Researcher: How does an antibody grip a surface that mixes basic and acidic side chains with aromatic rings and a glycine-rich loop offering mostly backbone? That is the problem at this site on the endolytic peptidoglycan transglycosylase RlpA from Hyphomicrobiales.

The target sequence is: MTQITHRAPAATLLLLALGLAACGSGPRQCGKASWYELTSRTASGEYANPEAMTAAHRSLPFGTKVEVQNLRNGRTAVVRINDRGPYGGGRVIDVTRAAADRLGFRRDGIAPVRIRALSGGELRGGSC

The starting antibody Fv is: VH: QITLKESGPTLVKPTQTLTLTCTFSGFSLSTYKVAVSWIRQPPGKALEWLASIYWNNDKDYNPSLKSRLTVTKDTSKNQVVLTMTNMDPVDTATYYCARISKQPLGYWGQGTLVTVSS VL: DIQMTQSPSSLSTSVGDRVTITCRASQDIDKDLAWYQQKPGKAPKLLIYDADKLQSGVASRFSGSGSGTDFTFTISSLQPEDVATYFCQQGEDDPMTFGQGTKLEIK

Here is the predicted structure of the unmutated complex.
């Protein structure tokens, strides 16, 4: 009977498990964040709300949840993408006023950030 | 209706400092997401970005030229000013100002040719 | 700096023809790619941004596609007024950089 083939399963299962664990995380993107307090219609069609935890990103699907980390102070916030942009100068995300307050950069106006998509959206371009 | 217009000298001697003014209308540089950029184009050559100034007074400079460039704004006059020191004949170009907002470089001035020559 | 390599450098073709211009970035720029038209003695005019979004007021015969490093600009049916030089531009990283341009002419 096939007694000698029994040894491969353990190593194979560990490799498959590690492979499955690697799925579901997108790459991170680093750059500058700024903030806004407009109430106008966003690119998604919903109206911007400065008190909501939302953000603009150039390419992530609307509705994507994104973790933003302020690299200057280590604070984090989760925002939902509902708008497009920003453009210029290594900028990767624009957040609402409420998100900027939670991240601790409202007074500074900008902050170096690292972002990560939480809902399976794909980040391309820059790296940390 | 959005417009931008560059003004300043058209002839500059080597080593002199160039000062160019971008006067714009139809928008404010205090408006969120708005920036004004300076871009130049030597005759027959590619565009080269010089500097940008943002609504929140953040500024970005081309690293290869940063020691020679200063950009400032006067939001009450709807003006952005570029200063470029130590001009050289290789700096002869058409200089443009352009607006960034919901699009990259969506509106441009007509440009002004600056000739650097003895 | 991110280098933008554009091809061809010049192109001569007939009214009504499909025109294709390519742009390659030296590194991944996601969709941070814009296309401009420049006529002699004039400022550049934005046609396409975010690789594939048509600027307001721009004719629908212009289109763009691509992501990452390889991008394509297309004129579906060339018109006489499309004689110009066309540039790509990346905005992913500073300094923003431009392709050398493609001079488009009509035979």
């Amino acid at each position: 009977m096939t007694q000698i083939t029994h040894r491969a399963p353990a190593a194979t299962l560990l490799l498959l498990a590690l492979g499955l664990a690697a799925c579901g995380s997108g790459p991170r993107q680093c750059g500058k964040a700024s903030w806004y307090e407009l109430t106008s219609r966003t690119a998604s069609g919903e109206y911007a709300n400065p008190e909501a935890m939302t953000a603009a990103h150039r390419s992530l699907p609307f509705g994507t949840k994104v973790e933003v980390q302020n690299l200057r102070n280590g604070r984090t916030a989760v925002v939902r993408i509902n708008d497009r942009g920003p453009y210029g100068g290594g900028r990767v995300i624009d957040v609402t006023r409420a998100a900027a307050d939670r991240l601790g950069f409202r007074r500074d106006g900008i902050a170096p950030v690292r972002i990560r998509a939480l809902s399976g959206g794909e980040l391309r371009g820059g790296s940390c | 209706q959005i417009t931008l217009k560059e003004s300043g000298p058209t002839l500059v001697k080597p080593t002199q400092t160039l000062t160019l003014t971008c006067t714009f209308s139809g928008f404010s540089l205090s408006t969120y997401k708005v920036a004004v950029s300076w871009i130049r184009q030597p005759p027959g050559k590619a565009l080269e970005w010089l500097a940008s100034i943002y609504w929140n007074n953040d500024k970005d400079y081309n690293p290869s030229l940063k020691s020679r460039l200063t950009v400032t704004k006067d939001t009450s006059k709807n003006q952005v000013v570029l200063t470029m020191t130590n001009m050289d004949p290789v700096d002869t170009a058409t200089y443009y100002c352009a607006r960034i907002s919901k699009q990259p470089l969506g509106y441009w001035g007509q440009g002004t040719l600056v000739t650097v020559s003895s | 700096d991110i280098q933008m390599t554009q091809s061809p450098s010049s192109l001569s073709t007939s009214v009504g023809d499909r025109v294709t211009i390519t742009c390659r970035a030296s590194q991944d720029i996601d969709k941070d790619l814009a296309w401009y038209q420049q006529k002699p003695g004039k400022a550049p005019k934005l046609l396409i941004y975010d690789a594939d979004k048509l600027q307001s007021g721009v004719a629908s015969r212009f289109s763009g596609s691509g992501s990452g490093t390889d991008f394509t600009f297309t004129i579906s049916s060339l018109q006489p007024e499309d004689v110009a030089t066309y540039f790509c531009q990346q905005g992913e990283d500073d300094p923003m950089t431009f392709g050398q341009g493609t001079k488009l002419e009509i035979k």

Modeller: Every structure and outcome here is a prediction, with no binding measurements behind it. H: and L: mark heavy- and light-chain residues, numbered sequentially along each chain; target residues have no prefix. Each trial is compared with the baseline, the best design so far.

Researcher: The first trial is L:G91D, in CDR-L3, where glycine makes no consistent target contact. What happens?

Modeller: Computed binding goes up sharply, and the mutation joins the baseline. The aspartate rests against G88 and hydrogen-bonds to the G89 backbone. Engaging this loop probably outweighs the loss of the salt bridge between L:E92 and R58.

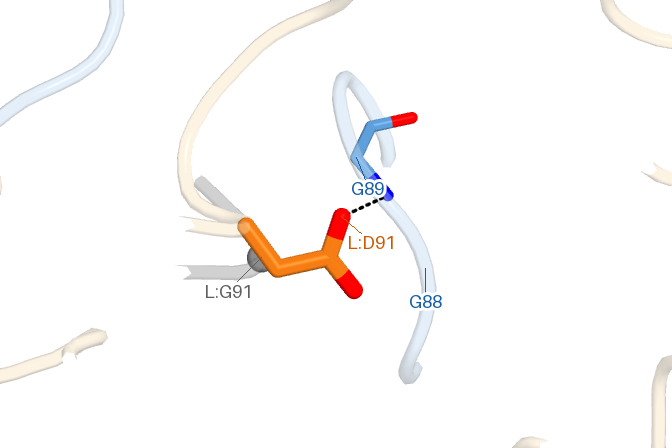
L:G91D beside G88 and G89, with the old residue gray, the new one orange and target residues blue. Throughout, dashed lines are the polar contacts of just the one model drawn; only those that persist from model to model count as bonds in the text.

Researcher: What about H:Y54V+H:N56D in CDR-H2? The tyrosine lies against R91 and hydrogen-bonds to it, while the asparagine grazes S34, G109 and I110.

Modeller: Predicted binding is much weaker, and no reliable pose emerges. Valine lacks the ring and hydroxyl, a plausible cause, but the two mutations cannot be separated here.

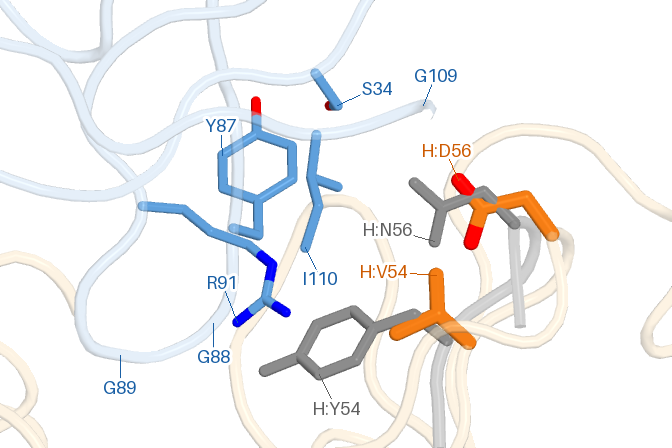
H:Y54V+H:N56D laid onto the earlier pose, near S34, R91, G109 and I110.

Researcher: In CDR-H1, H:Y32 contacts Y36, L38 and D94, with a hydrogen bond to D94. How does H:Y32H fare?

Modeller: It is expected to hurt badly. With no dependable pose, I can only infer that the smaller, more polar ring fills this patch poorly.

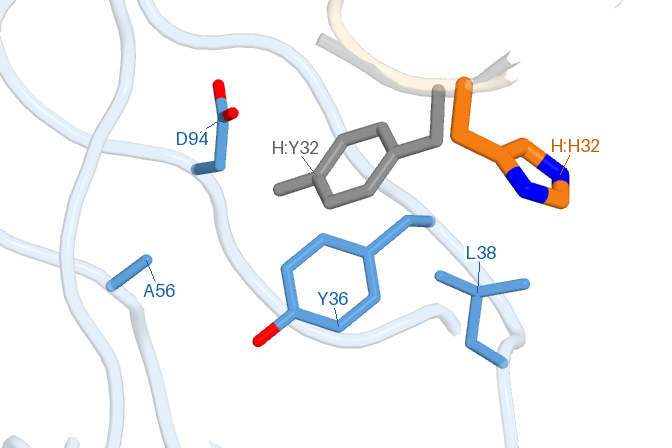
H:Y32H laid onto the earlier pose, near Y36, L38 and D94.

Researcher: And H:Y54R alone, replacing the tyrosine against R91?

Modeller: Computed binding goes down steeply. The pose is uncertain, but repulsion from R91 may compound the loss of aromatic packing.

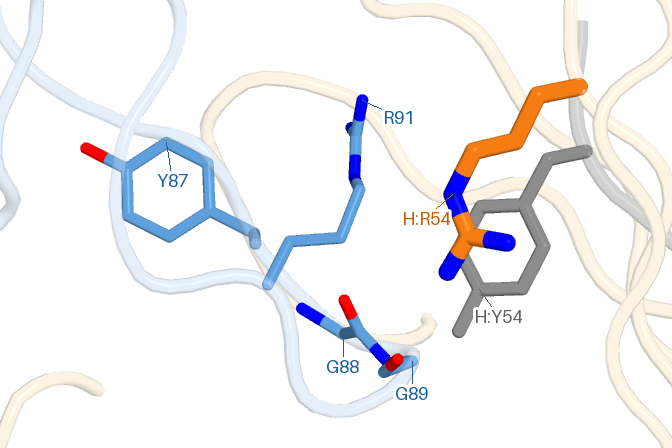
H:Y54R with Y87, G88, G89 and R91.

Researcher: H:K33 in CDR-H1 forms a salt bridge with D83 and hydrogen-bonds to the R84 backbone. What does H:K33R do?

Modeller: It is predicted to stabilize the complex greatly and is carried forward. Arginine keeps both interactions, adds a salt bridge to D94 and leans on Y36. Its broad guanidinium group seems suited to spanning two acids. Meanwhile H:Y32 trades D94 for E37, and L:Y49 meets Y87.

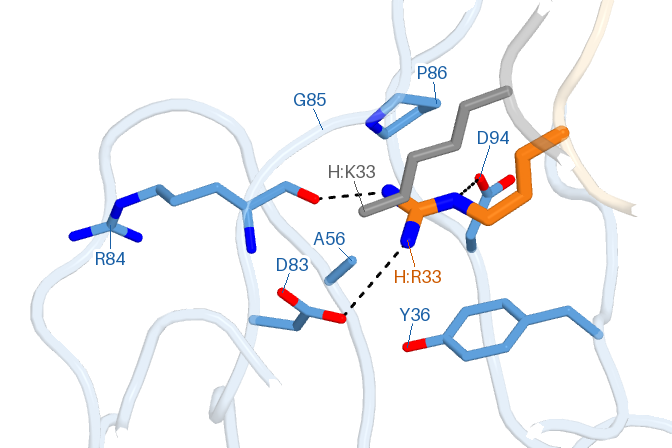
H:K33R among Y36, D83, R84 and D94.

Researcher: Next is H:N56D+L:D94E. H:N56 now hydrogen-bonds to the G109 backbone, and L:D94 in CDR-L3 touches G89.

Modeller: Together they make predicted binding far weaker. L:E94 still touches G89, and H:D56 gains a salt bridge to R91, but H:Y54 and H:D60 lose their bonds to R91, as does H:R33 to R84. The new acid may compete for an already occupied arginine, though neither mutation is isolated.

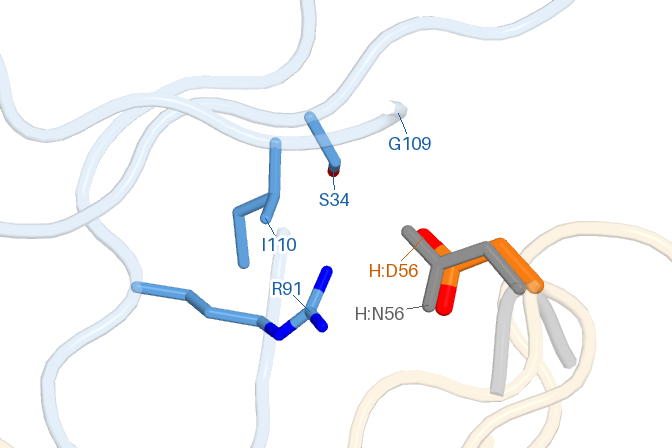
H:N56D near S34, R91, G109 and I110.

Researcher: H:D58 in CDR-H2 forms salt bridges with K32 and R91 and sits against I110. What follows from H:D58E?

Modeller: Computed binding drops a long way. Glutamate retains the I110 contact but loses both bridges, while L:D94 picks up K32. The charge is unchanged, so the extra methylene probably misplaces the carboxylate.

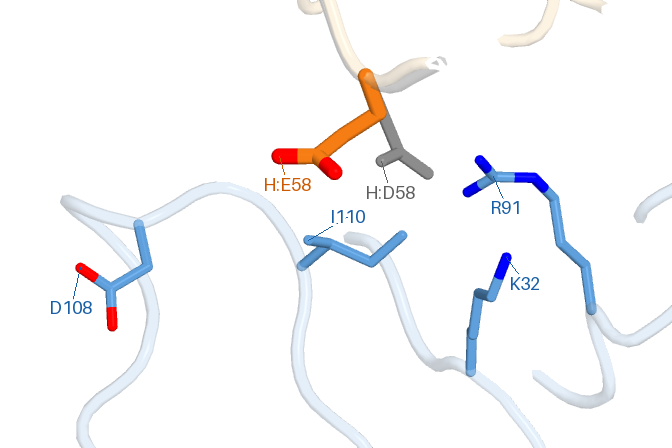
H:D58E with K32, R91 and I110.

Researcher: How about L:D30G in CDR-L1? The aspartate hydrogen-bonds to S59 and rests on R124.

Modeller: That is expected to hurt. Glycine only brushes R124 and G125, and L:D28 loses contact with G125. The aspartate likely helps seat this loop.

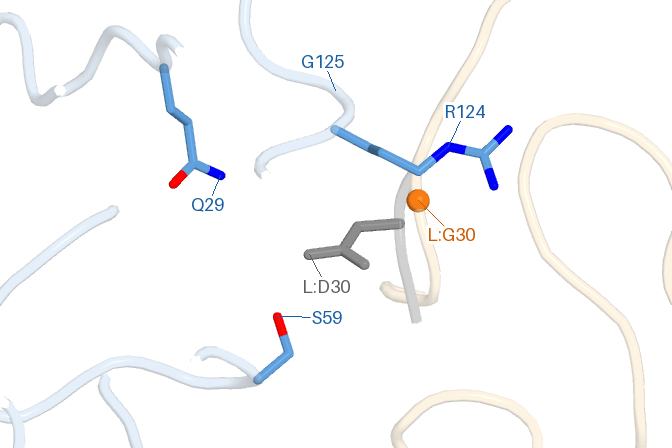
L:D30G near S59, R124 and G125.

Researcher: H:D60 in CDR-H2 also pairs with K32 and R91. What happens with H:D60G?

Modeller: It is predicted to destabilize the complex severely, leaving no trustworthy pose. Lost charge pairing is the likely reason, perhaps along with a looser backbone.

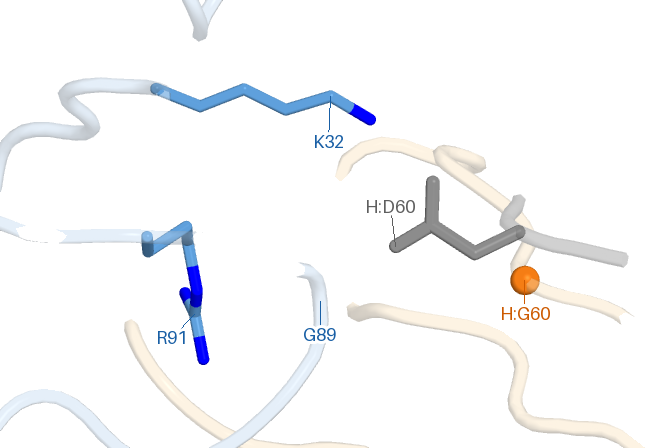
H:D60G near K32, G89 and R91.

Researcher: Then comes H:R33I, replacing the arginine that engages Y36, D83, R84 and D94.

Modeller: Predicted binding is much weaker. Isoleucine touches Y36 and D94 but makes neither salt bridge nor the backbone hydrogen bond. Nonpolar bulk appears a poor substitute for positive charge beside two acids.

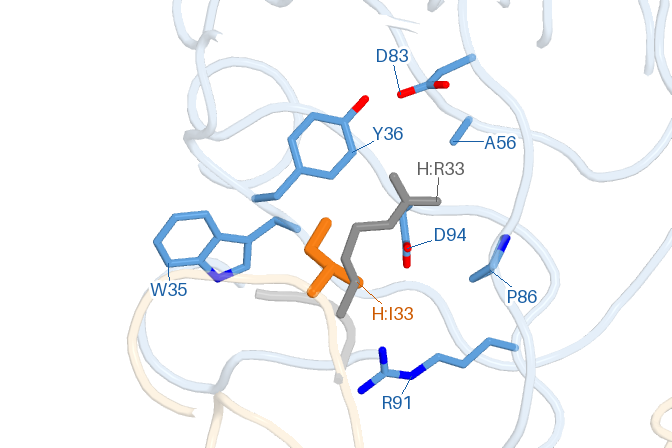
H:R33I among Y36, D83 and D94.

Researcher: What of L:D32A+L:D94N? L:D32 in CDR-L1 lies against R58 in a salt bridge, and L:D94 touches G89.

Modeller: Computed binding goes up, and both mutations enter the baseline. L:N94 adds a hydrogen bond to the G89 backbone, and L:M96 settles against G88 and G89. L:A32 hardly reaches R58, but L:D50 and L:D91 pair with that arginine in this design. An amide can donate hydrogen bonds, which may suit this loop, though neither mutation can take the credit alone.

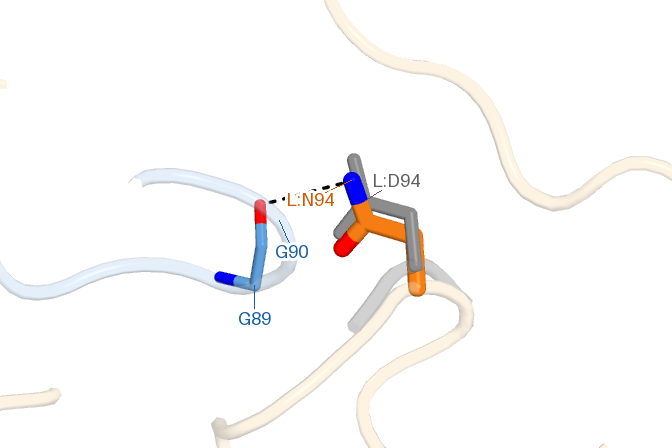
L:D94N beside G89 and G90.

Researcher: H:K102 in CDR-H3 only skims Y87. What does H:K102G change?

Modeller: Predicted binding is about the same, so the baseline stays. Glycine also skims Y87, and although some light-chain hydrogen bonds shift, the lysine seems to contribute little.

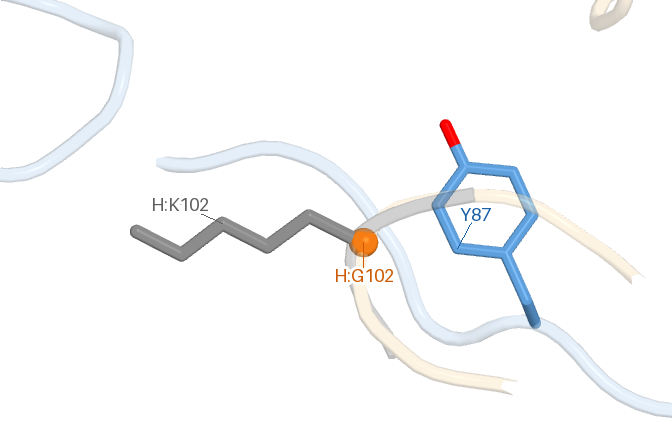
H:K102G near Y87.

Researcher: And H:D58P, at the aspartate contacting K32, R91 and I110?

Modeller: Computed binding goes down heavily, with no convincing pose. Proline removes the charge and may also distort the loop.

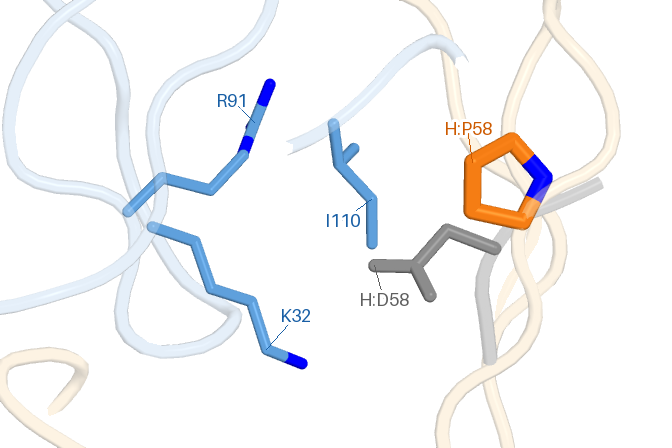
H:D58P with K32, R91 and I110.

Researcher: Consider H:K102G+H:L105F in CDR-H3. The lysine grazes Y87, and the leucine has no persistent target contact.

Modeller: Computed binding is essentially unchanged, and neither is kept. Glycine remains marginal and phenylalanine finds no steady partner, so the added ring probably lies outside the interface.

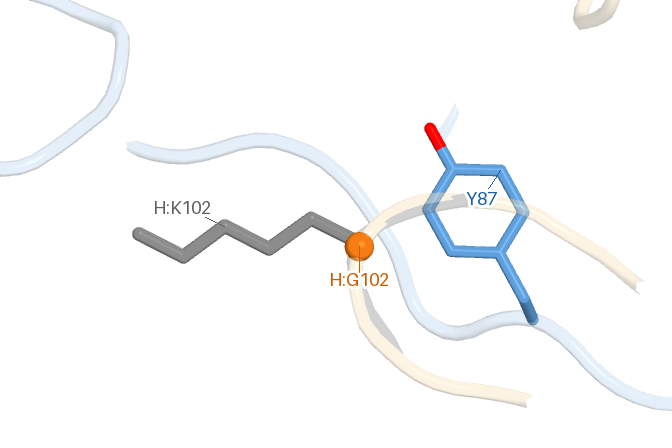
H:K102G, from the paired mutations, near Y87.

Researcher: What if H:D58Q replaces the aspartate bridging K32 and R91?

Modeller: Predicted binding is weaker. Glutamine keeps the I110 contact and hydrogen-bonds to R91, but forms no salt bridges, and H:Y54 and H:D60 lose their bonds to R91. Taken with glutamate and proline, this suggests that both length and charge matter.

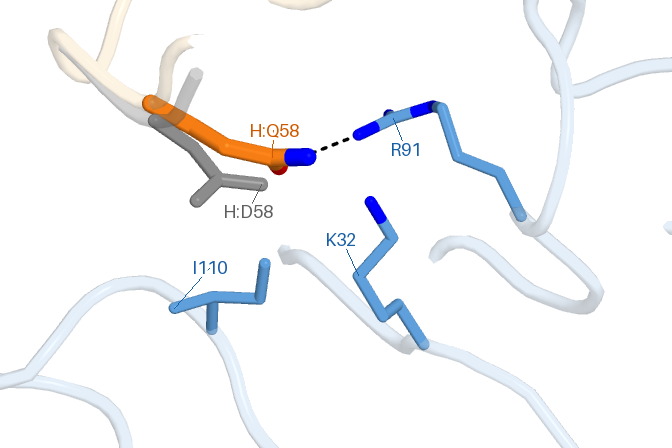
H:D58Q with K32, R91 and I110.

Researcher: L:D93 in CDR-L3 makes only glancing contact with G89 and G90. How does L:D93A do?

Modeller: It is expected neither to help nor to hurt, and is not retained. Alanine is just as peripheral, so this acid appears dispensable.

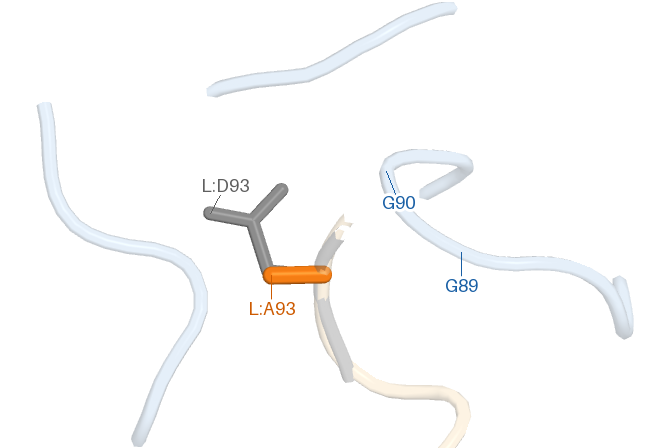
L:D93A near G89 and G90.

Researcher: And H:D60R, at the other aspartate paired with K32 and R91?

Modeller: It is predicted to destabilize the complex. Arginine hydrogen-bonds to the G89 backbone but brings positive charge near K32, while H:Y54 and H:N56 lose hydrogen bonds. Losing the acid probably drives this. The contacts do not clearly explain why glycine costs more.

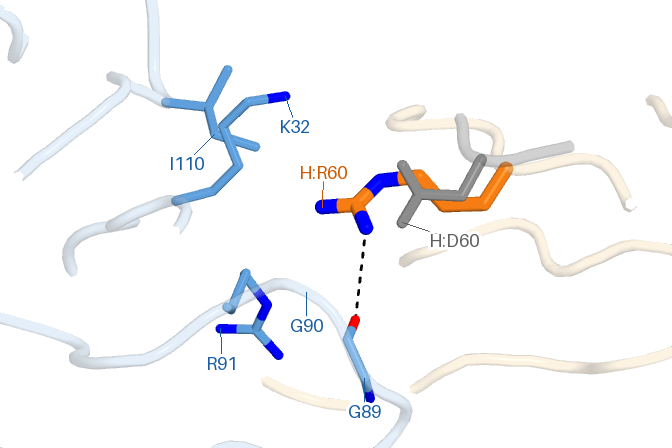
H:D60R near K32, G89 and R91.

Researcher: Which design comes out best overall?

Modeller: The one carrying H:K33R+L:D32A+L:G91D+L:D94N. Its predicted binding is far stronger than the starting design's, and its interface is modelled with confidence.

Its sequence is: VH: QITLKESGPTLVKPTQTLTLTCTFSGFSLSTYRVAVSWIRQPPGKALEWLASIYWNNDKDYNPSLKSRLTVTKDTSKNQVVLTMTNMDPVDTATYYCARISKQPLGYWGQGTLVTVSS VL: DIQMTQSPSSLSTSVGDRVTITCRASQDIDKALAWYQQKPGKAPKLLIYDADKLQSGVASRFSGSGSGTDFTFTISSLQPEDVATYFCQQDEDNPMTFGQGTKLEIK

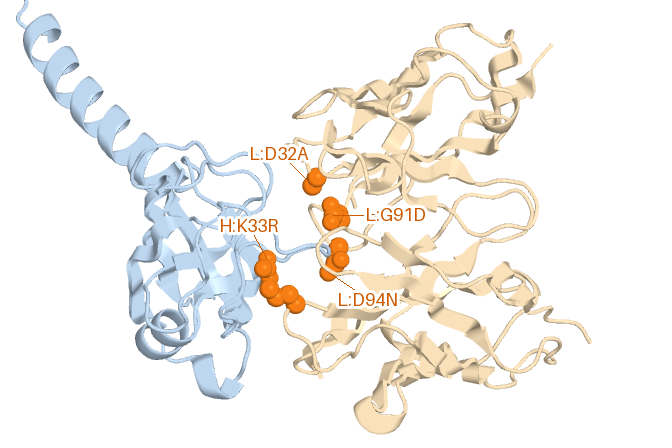
The final complex, with the target pale blue, the binder pale orange and the changed side chains as orange spheres.

Researcher: So what does this target want from a binder?

Modeller: The predictions favor precisely placed charges: arginine at H:33 to span D83 and D94, and short acids at H:58 and H:60 to share K32 and R91. They also favor tyrosines at H:32, against Y36 and L38, and at H:54, against R91.

On the light chain, they favor L:D30 beside S59, and L:D91, which in the final model reaches both R58 and the G88 backbone. L:N94 bonds to the same glycine-rich loop, though it is supported only in combination with L:A32.

The predictions argue against replacing those tyrosines, putting a hydrophobic residue at H:33, or lengthening, neutralizing or reversing the CDR-H2 acids. Crowding R91 with another acid may also cost binding. The substitutions tried at the peripheral H:102, H:105 and L:93 make little predicted difference.